The starting design was a nanobody modelled against an SDR family oxidoreductase from Flavobacteriaceae, with all three CDRs touching the target.

Target sequence: TKAMDEGYGIDMTILKEKRDIKIREVLIEATLEAINRSMAIEFATSQITCNCIQAGVTDTDSLKRIPMYEALKKMSLKRNPNHRLTQPEDVANVVYLLALKESQWITGNVIKVDGGESLQ

Starting nanobody: QVQLQESGGGLVQPGGSLRLSCAASGSTLGIIAVGWYRQDPGKGRELVALILSNGRTDYAGSVKGRFTISRDNAKNTVYLEMSSLKPEDTAVYYCNALRSGYGFEYEEFWGQGTQVTVSS

Backbone model:
Amino acid sequence: TKAMDEGYGIDMTILKEKRDIKIREVLIEATLEAINRSMAIEFATSQITCNCIQAGVTDTDSLKRIPMYEALKKMSLKRNPNHRLTQPEDVANVVYLLALKESQWITGNVIKVDGGESLQ
Amino acid sequence: QVQLQESGGGLVQPGGSLRLSCAASGSTLGIIAVGWYRQDPGKGRELVALILSNGRTDYAGSVKGRFTISRDNAKNTVYLEMSSLKPEDTAVYYCNALRSGYGFEYEEFWGQGTQVTVSS
């Protein structure tokens, strides 16, 4: 949602991370999805796509400092079909893919990037 | 910004039962896990039970079959039902919540604790 150039496609890939929204939990979640859909519709004629990424539990230094870390890692090893936590590069790769022209027909979606974590 | 309030502790005889409550107030957006910890004086906190936002649970081996963690989303409250209590279960029990924040930053919040004493 940051920049729009006439004649160029600009993919808006990470809406959730760019918004610092201080609204009640239910309203914030519904609002982000609604904004994503509305912007996808509004910018479609400008060749701009709008998608949200819902990342899985991500193995960062911040997570590693949490006492609950080992329990979360253990559960992910058992339940994630890929037997590991999400890494930051997993998400970054999807951001890159969504910026490519080949993904221009993907818009208005909430895309889970979690290796299948949410399926089990 | 998230405040956790434990209740339900007290004095109980061996073999007895108690139900602890952890009520959350403030902004609960992004809470992905809630755990119950317990602490003996002068020792670190031990994770006793864990419940994820998808409803999955895990327990310490010392309490499996005796303790049950559950959640009431309408009341923003997590419960720990303790049965067949033993003197070794005597401890201060703390509620802990893990929030997934923006930019893959994780935060945890602690309650003030509730005393459980199991003795004749």

Structures and binding outcomes alike were predicted, and none was measured. Numbering is sequential along each chain, not by an antibody scheme.

CDR3 lay along the target from Thr58 to Met68. CDR2 met the target's Met68 and Met75, with binder Asp58 salt-bridged to target Lys74, while CDR1 rested against target Glu25 and Ile28.

## Variant 1: Leu52Trp + Phe104Pro + Glu105Asp

In the binder, Leu52 packed on target Met75 and Glu105 grazed target Ser62. Phe104 lay against the target's Ala55, Thr58, Thr60 and Val91, its backbone hydrogen-bonded to Thr60. There was reason to expect weaker binding from these changes, and they were dropped. No reliable pose emerged. Proline's missing amide hydrogen or tryptophan's bulk could have been responsible.

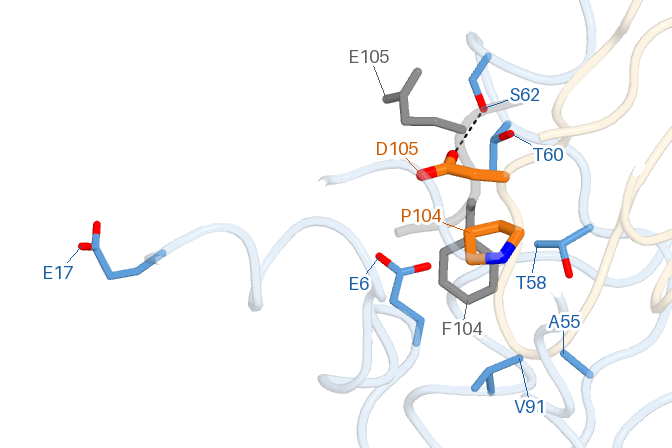
Phe104Pro and Glu105Asp near target Thr58, Thr60 and Ser62, with old side chains gray, new ones orange and target residues blue. Here and below, any dashes link polar atoms that lie close in one sampled model; the text follows the consensus of the predictions, so the two can differ.

## Variant 2: Leu29Arg + Leu98Phe

Leu29 in CDR1 touched target Glu25 and Ile28, and Leu98 in CDR3 sat on target Ile66 and Met68. The pair was predicted to lower affinity and was discarded. The binder could not be placed confidently, perhaps because a rigid ring fitted that hydrophobic patch poorly, though the arginine may have contributed.

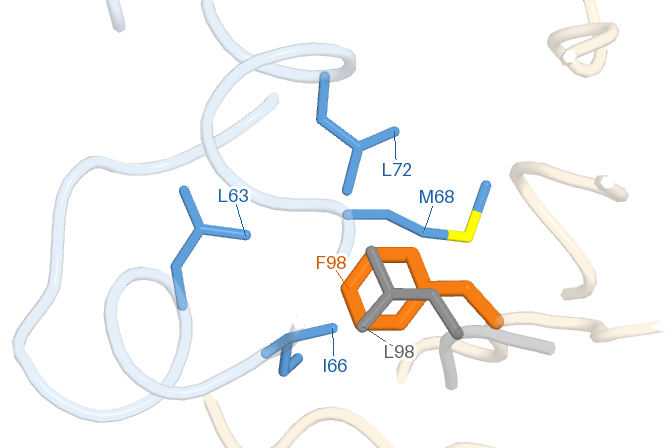
Leu98Phe among target Leu63, Ile66, Met68 and Leu72.

## Variant 3: Arg56His + Phe104Gly

CDR2's Arg56 lay against the like-charged target Arg79 and hydrogen-bonded to the target's Gln120 backbone; Phe104 packed around target Thr58 and Thr60. Predicted affinity was higher, and this became the working design. In a shifted pose, His56 kept the Gln120 bond and added one to Arg79, plausibly relieving repulsion. Gly104 retained the backbone bond to Thr60, so the ring seemed dispensable.

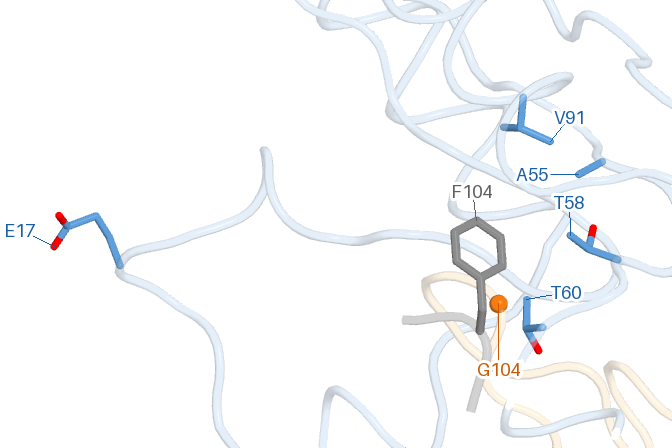
Phe104Gly beside target Ala55, Thr58, Thr60 and Val91.

## Variant 4: Tyr106Ser

CDR3's Tyr106 packed on target Leu63, hydrogen-bonded to the target's Thr58 backbone, and bonded through its own backbone to target Ser62. Serine left the binder far inferior in predicted binding, so tyrosine stayed. No dependable pose remained, which suggested that the long aromatic side chain anchored the loop.

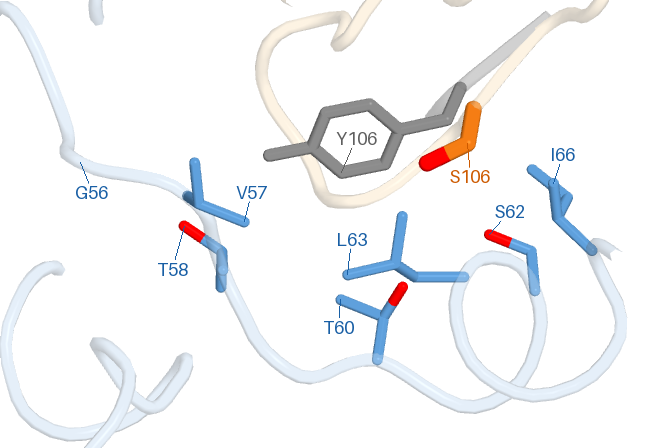
Tyr106Ser near target Thr58, Ser62 and Leu63.

## Variant 5: Glu108Asp

Glu108, late in CDR3, rested on target Ile66. Computed affinity increased, and the change was kept. Asp108 touched both Ile66 and Pro67 as the pose moved. Binder Trp110 also reached Pro67 and Gly104 gained a backbone bond to target Ser62, although His56 lost its bond to target Arg79. The shorter side chain may have let the loop settle closer.

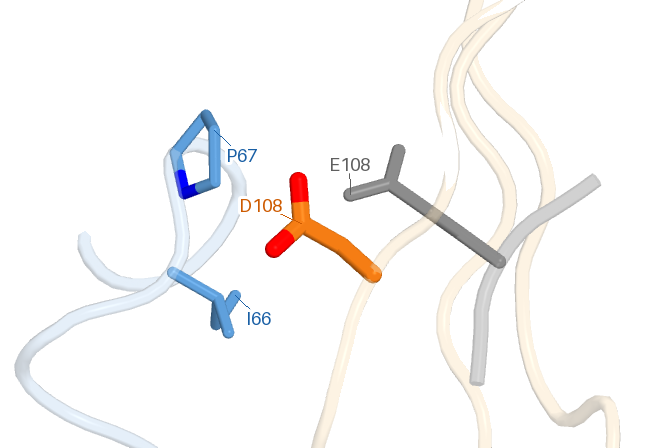
Glu108Asp against target Ile66 and Pro67.

## Variant 6: Gly30Asp + Leu98Gln + Asp108Glu

Gly30 in CDR1 had no stable partner, Leu98 covered target Ile66 and Met68, and Asp108 touched target Ile66 and Pro67. The modelled interaction was greatly weakened, and the variant was set aside. It had no convincing pose. Glutamate had been accommodated at 108 before, so suspicion fell more on a polar glutamine in the hydrophobic patch, or on losing the glycine.

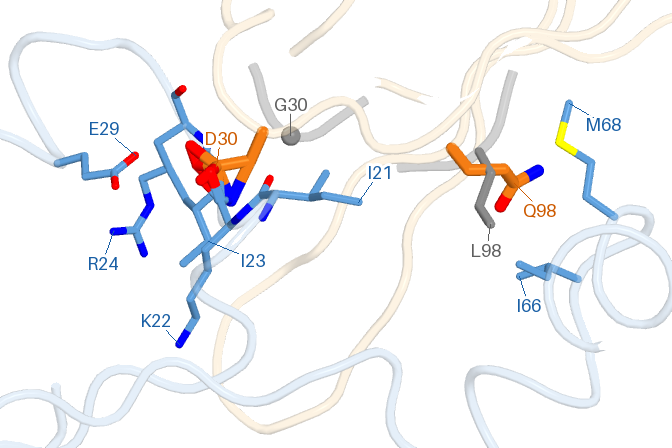
Leu98Gln and Gly30Asp with target Arg24, Glu29, Ile66 and Met68.

## Variant 7: Leu29Tyr

Leu29 now touched only target Glu25. There was reason to expect neither stronger nor weaker binding with tyrosine, and leucine stayed. The pose shifted and the ring also reached target Glu29, to no evident benefit.

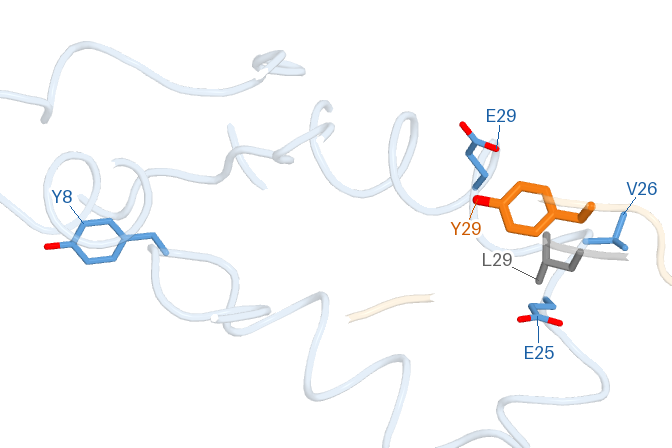
Leu29Tyr near target Glu25 and Glu29.

## Variant 8: Leu29Tyr + Ser100Ala + Gly101Arg + Gly103Arg

Leu29 lay on target Glu25. In CDR3, Ser100 and Gly101 had no steady contacts, and Gly103 brushed target Asp5. The combination was predicted to enhance affinity and was carried forward. After a shift in pose, Tyr29 packed on target Glu29, Arg103 skimmed target Glu6, and Ala100 and Arg101 remained unengaged. These contacts did not explain the gain, though positive charge might have suited the acidic neighborhood.

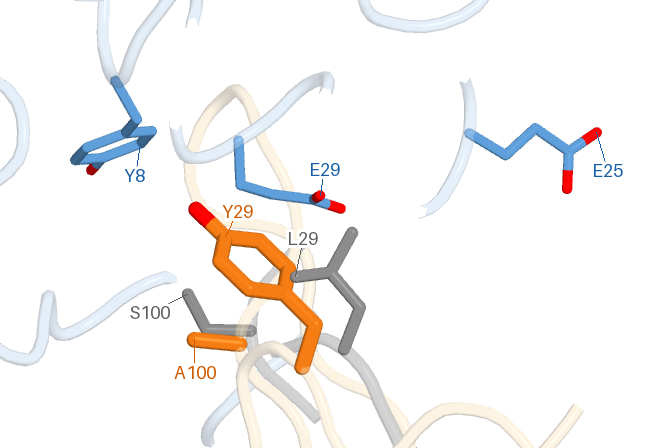
Leu29Tyr and Ser100Ala with target Tyr8, Glu25 and Glu29.

## Variant 9: Leu52Met + Arg103Ala + Gly104Pro + Tyr106Thr

Leu52 touched target Met75, Arg103 grazed target Glu6, and Gly104 bonded to target Thr60. Tyr106 spanned the target's Thr58, Ser62, Leu63 and Ile66. Modelled affinity was much lower than the working design's, and nothing was retained. In the altered pose, Met52 added target Leu72 and Thr106 hydrogen-bonded to Ser62, but Ala103 touched nothing and the bonds to Thr58 and Thr60 vanished. Losing those bonds probably loosened CDR3.

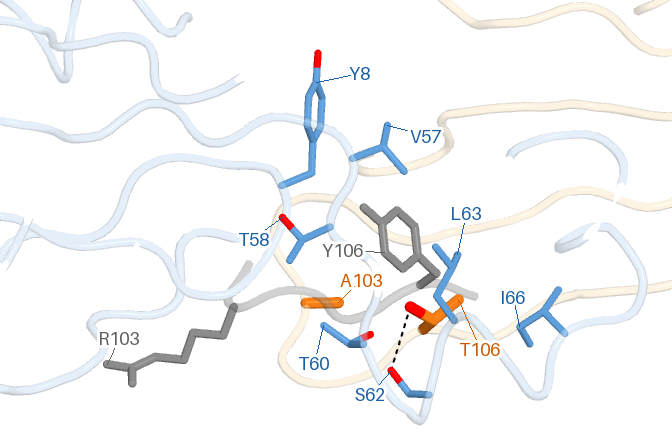
Tyr106Thr and Arg103Ala with target Tyr8, Thr58, Ser62 and Leu63.

## Variant 10: Glu107Gln

CDR3's Glu107 made only glancing contact with target Ile66. Glutamine left predicted binding on par with the working design and was not adopted. Gln107 had no steady partner, so the charge apparently mattered little. Elsewhere, binder Tyr37 met target Pro67 and Tyr102 met target Ile10.

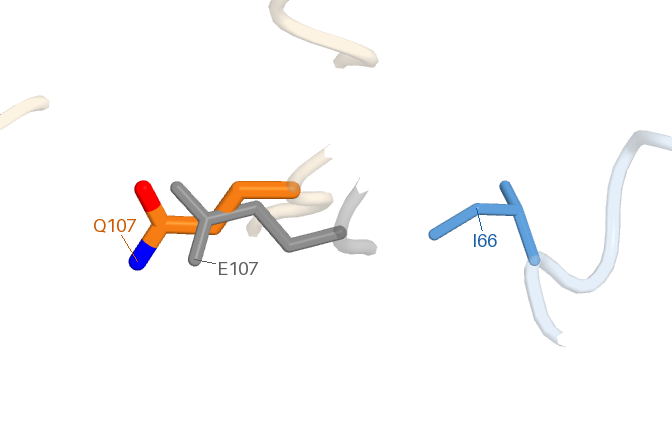
Glu107Gln beside target Ile66.

## Variant 11: Ile32Val + Leu98Tyr

Ile32 in CDR1 brushed target Val57, while Leu98 nestled among target Ile66, Met68 and Leu72. Computed affinity decreased sharply, and both changes were dropped. Once more, an aromatic at 98 coincided with no trustworthy pose, hinting at crowding, although the valine was not tested separately.

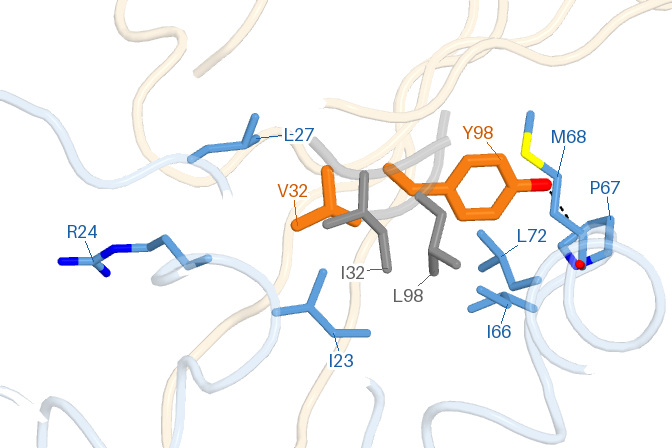
Leu98Tyr and Ile32Val with target Leu27, Ile66, Met68 and Leu72.

## Variant 12: Leu50Pro

Leu50 in CDR2 bridged target Met68 and Met75. The modelled interaction was roughly preserved, and leucine remained. Pro50 reached only Met68, which binder Leu98 no longer touched. Binder Tyr37 gained target Pro67, possibly compensating.

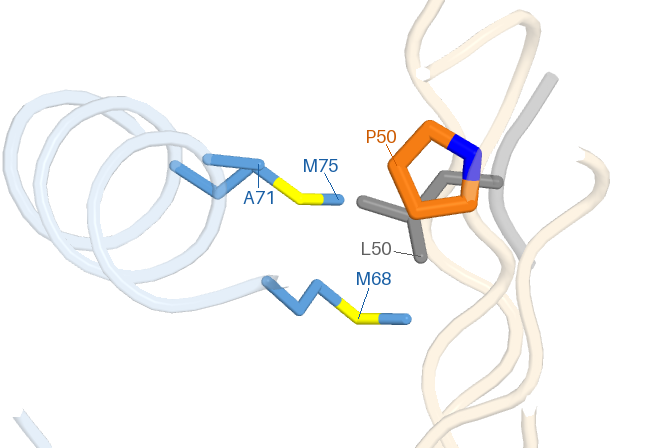
Leu50Pro near target Met68, Ala71 and Met75.

## Variant 13: Ile32Leu + Leu98Ile + Tyr102Pro

Ile32 skimmed target Val57, Leu98 packed on target Ile66, Met68 and Leu72, and CDR3's Tyr102 had no lasting contact. There was reason to expect stronger binding, and this became the working design. Ile98 kept the same partners, Leu32 reached target Gly7 and Leu72, and Pro102 met target Asp11. With the pose shifted, binder Ala33 left Met68, but Tyr29 and Ser53 gained target Ala3 and Asp5, respectively. Broader coverage of the target's N-terminal segment may have helped.

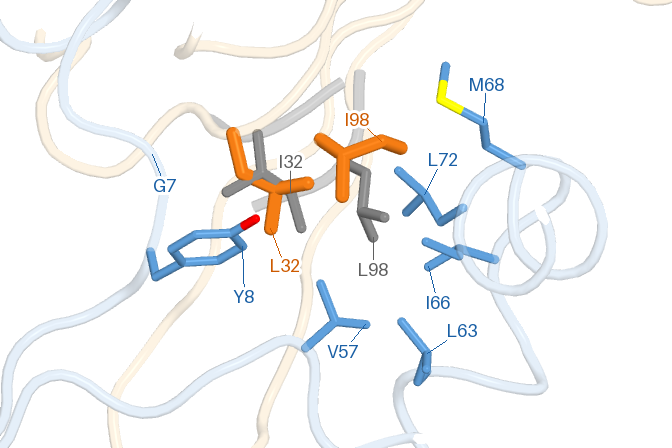
Leu98Ile and Ile32Leu among target Gly7, Ile66, Met68 and Leu72.

## Variant 14: Arg103Asp

Arg103 lightly touched target Asp11. The charge reversal was predicted to lower affinity and was not kept. Asp103 brushed target Ile10 and Asp11, and as the pose moved the binder lost its packing on target Ala3, Asp5 and Tyr8. Repulsion from this acidic segment was a plausible cause.

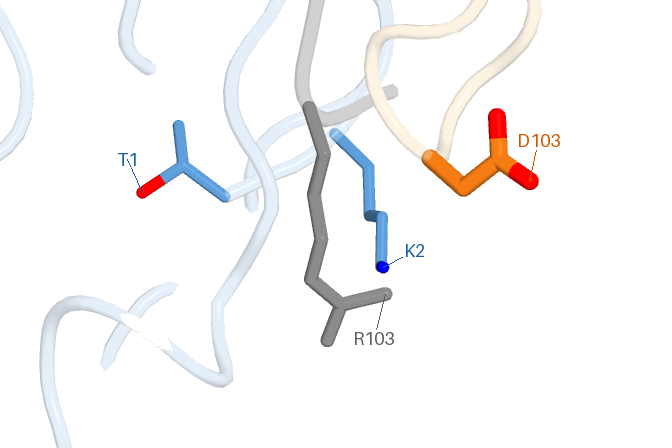
Arg103Asp near target Thr1 and Lys2, with the old binder laid onto the new pose.

## Variant 15: Asp108Asn

Asp108 rested on target Pro67. Predicted affinity was about the same with asparagine, and aspartate stayed. Asn108 held that contact, although the binder's packing on target Ala3, Asp11 and Ser62 lapsed. Length seemed to matter more than charge here.

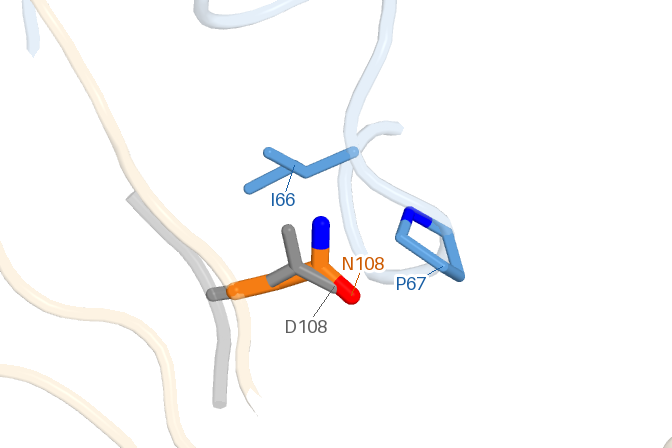
Asp108Asn beside target Ile66 and Pro67.

## Variant 16: Tyr29Phe

Tyr29 packed on target Ala3, Ile28 and Glu29. Phenylalanine left the binder comparable in modelled binding and was not taken up. Its ring kept Glu29 and traded the others for target Gly7 and Leu32, suggesting that the hydroxyl was unnecessary.

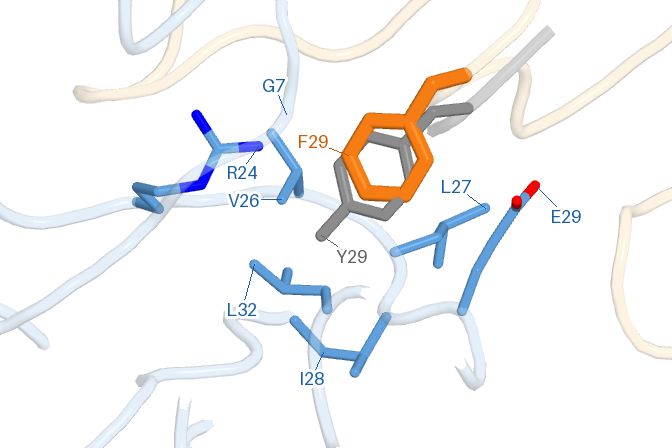
Tyr29Phe among target Gly7, Ile28, Glu29 and Leu32.

## Variant 17: Ser27Lys + Ser53Thr

CDR1's Ser27 grazed target Leu27, and CDR2's Ser53 touched target Asp5. Computed affinity was approximately maintained, and the working design stood. Neither new residue made steady contact, and packing on target Ala3 and Arg79 also slipped, so these contacts appeared peripheral.

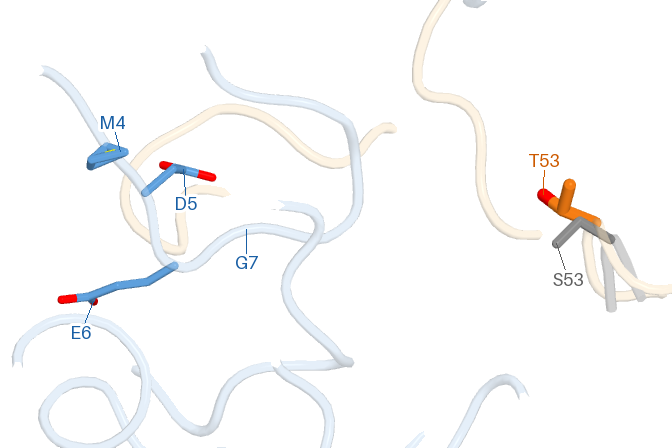
Ser53Thr near target Met4, Asp5 and Glu6.

## The final design and the target's preferences

The best design was variant 13, which also carried the changes from variants 3, 5 and 8. Its interface was confidently modelled, and its predicted binding was far better than at the start.

Final nanobody: QVQLQESGGGLVQPGGSLRLSCAASGSTYGILAVGWYRQDPGKGRELVALILSNGHTDYAGSVKGRFTISRDNAKNTVYLEMSSLKPEDTAVYYCNAIRARPRGEYEDFWGQGTQVTVSS

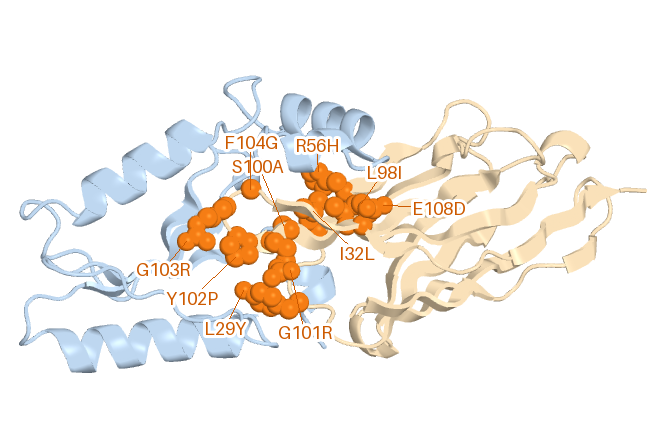
The whole final complex, with the target pale blue, the binder pale orange and side chains differing from the start as orange spheres.

The predictions favored a CDR3 fastened along the target's Thr58 to Leu63. Binder Tyr106 had the clearest support, alongside a residue at 104, such as glycine, whose backbone could bond to target Thr60. The target's hydrophobic Ile66, Met68 and Leu72 suited leucine or isoleucine at binder position 98, and its Pro67 suited a short aspartate or asparagine at 108.

Around this core, binder Leu50 and Leu52 covered target Met75, Asp58 paired with target Lys74, and His56 faced target Arg79. The target's acidic N-terminal segment favored arginine over aspartate at binder position 103, and its Asp5 engaged framework Arg71 and Asn73. Binder positions 29, 50 and 107 tolerated some variation.

The predictions argued most directly against shrinking Tyr106 or placing an acid at 103. Aromatic or polar residues at 98 and proline at 104 also looked unfavorable, though they were only tried alongside other changes.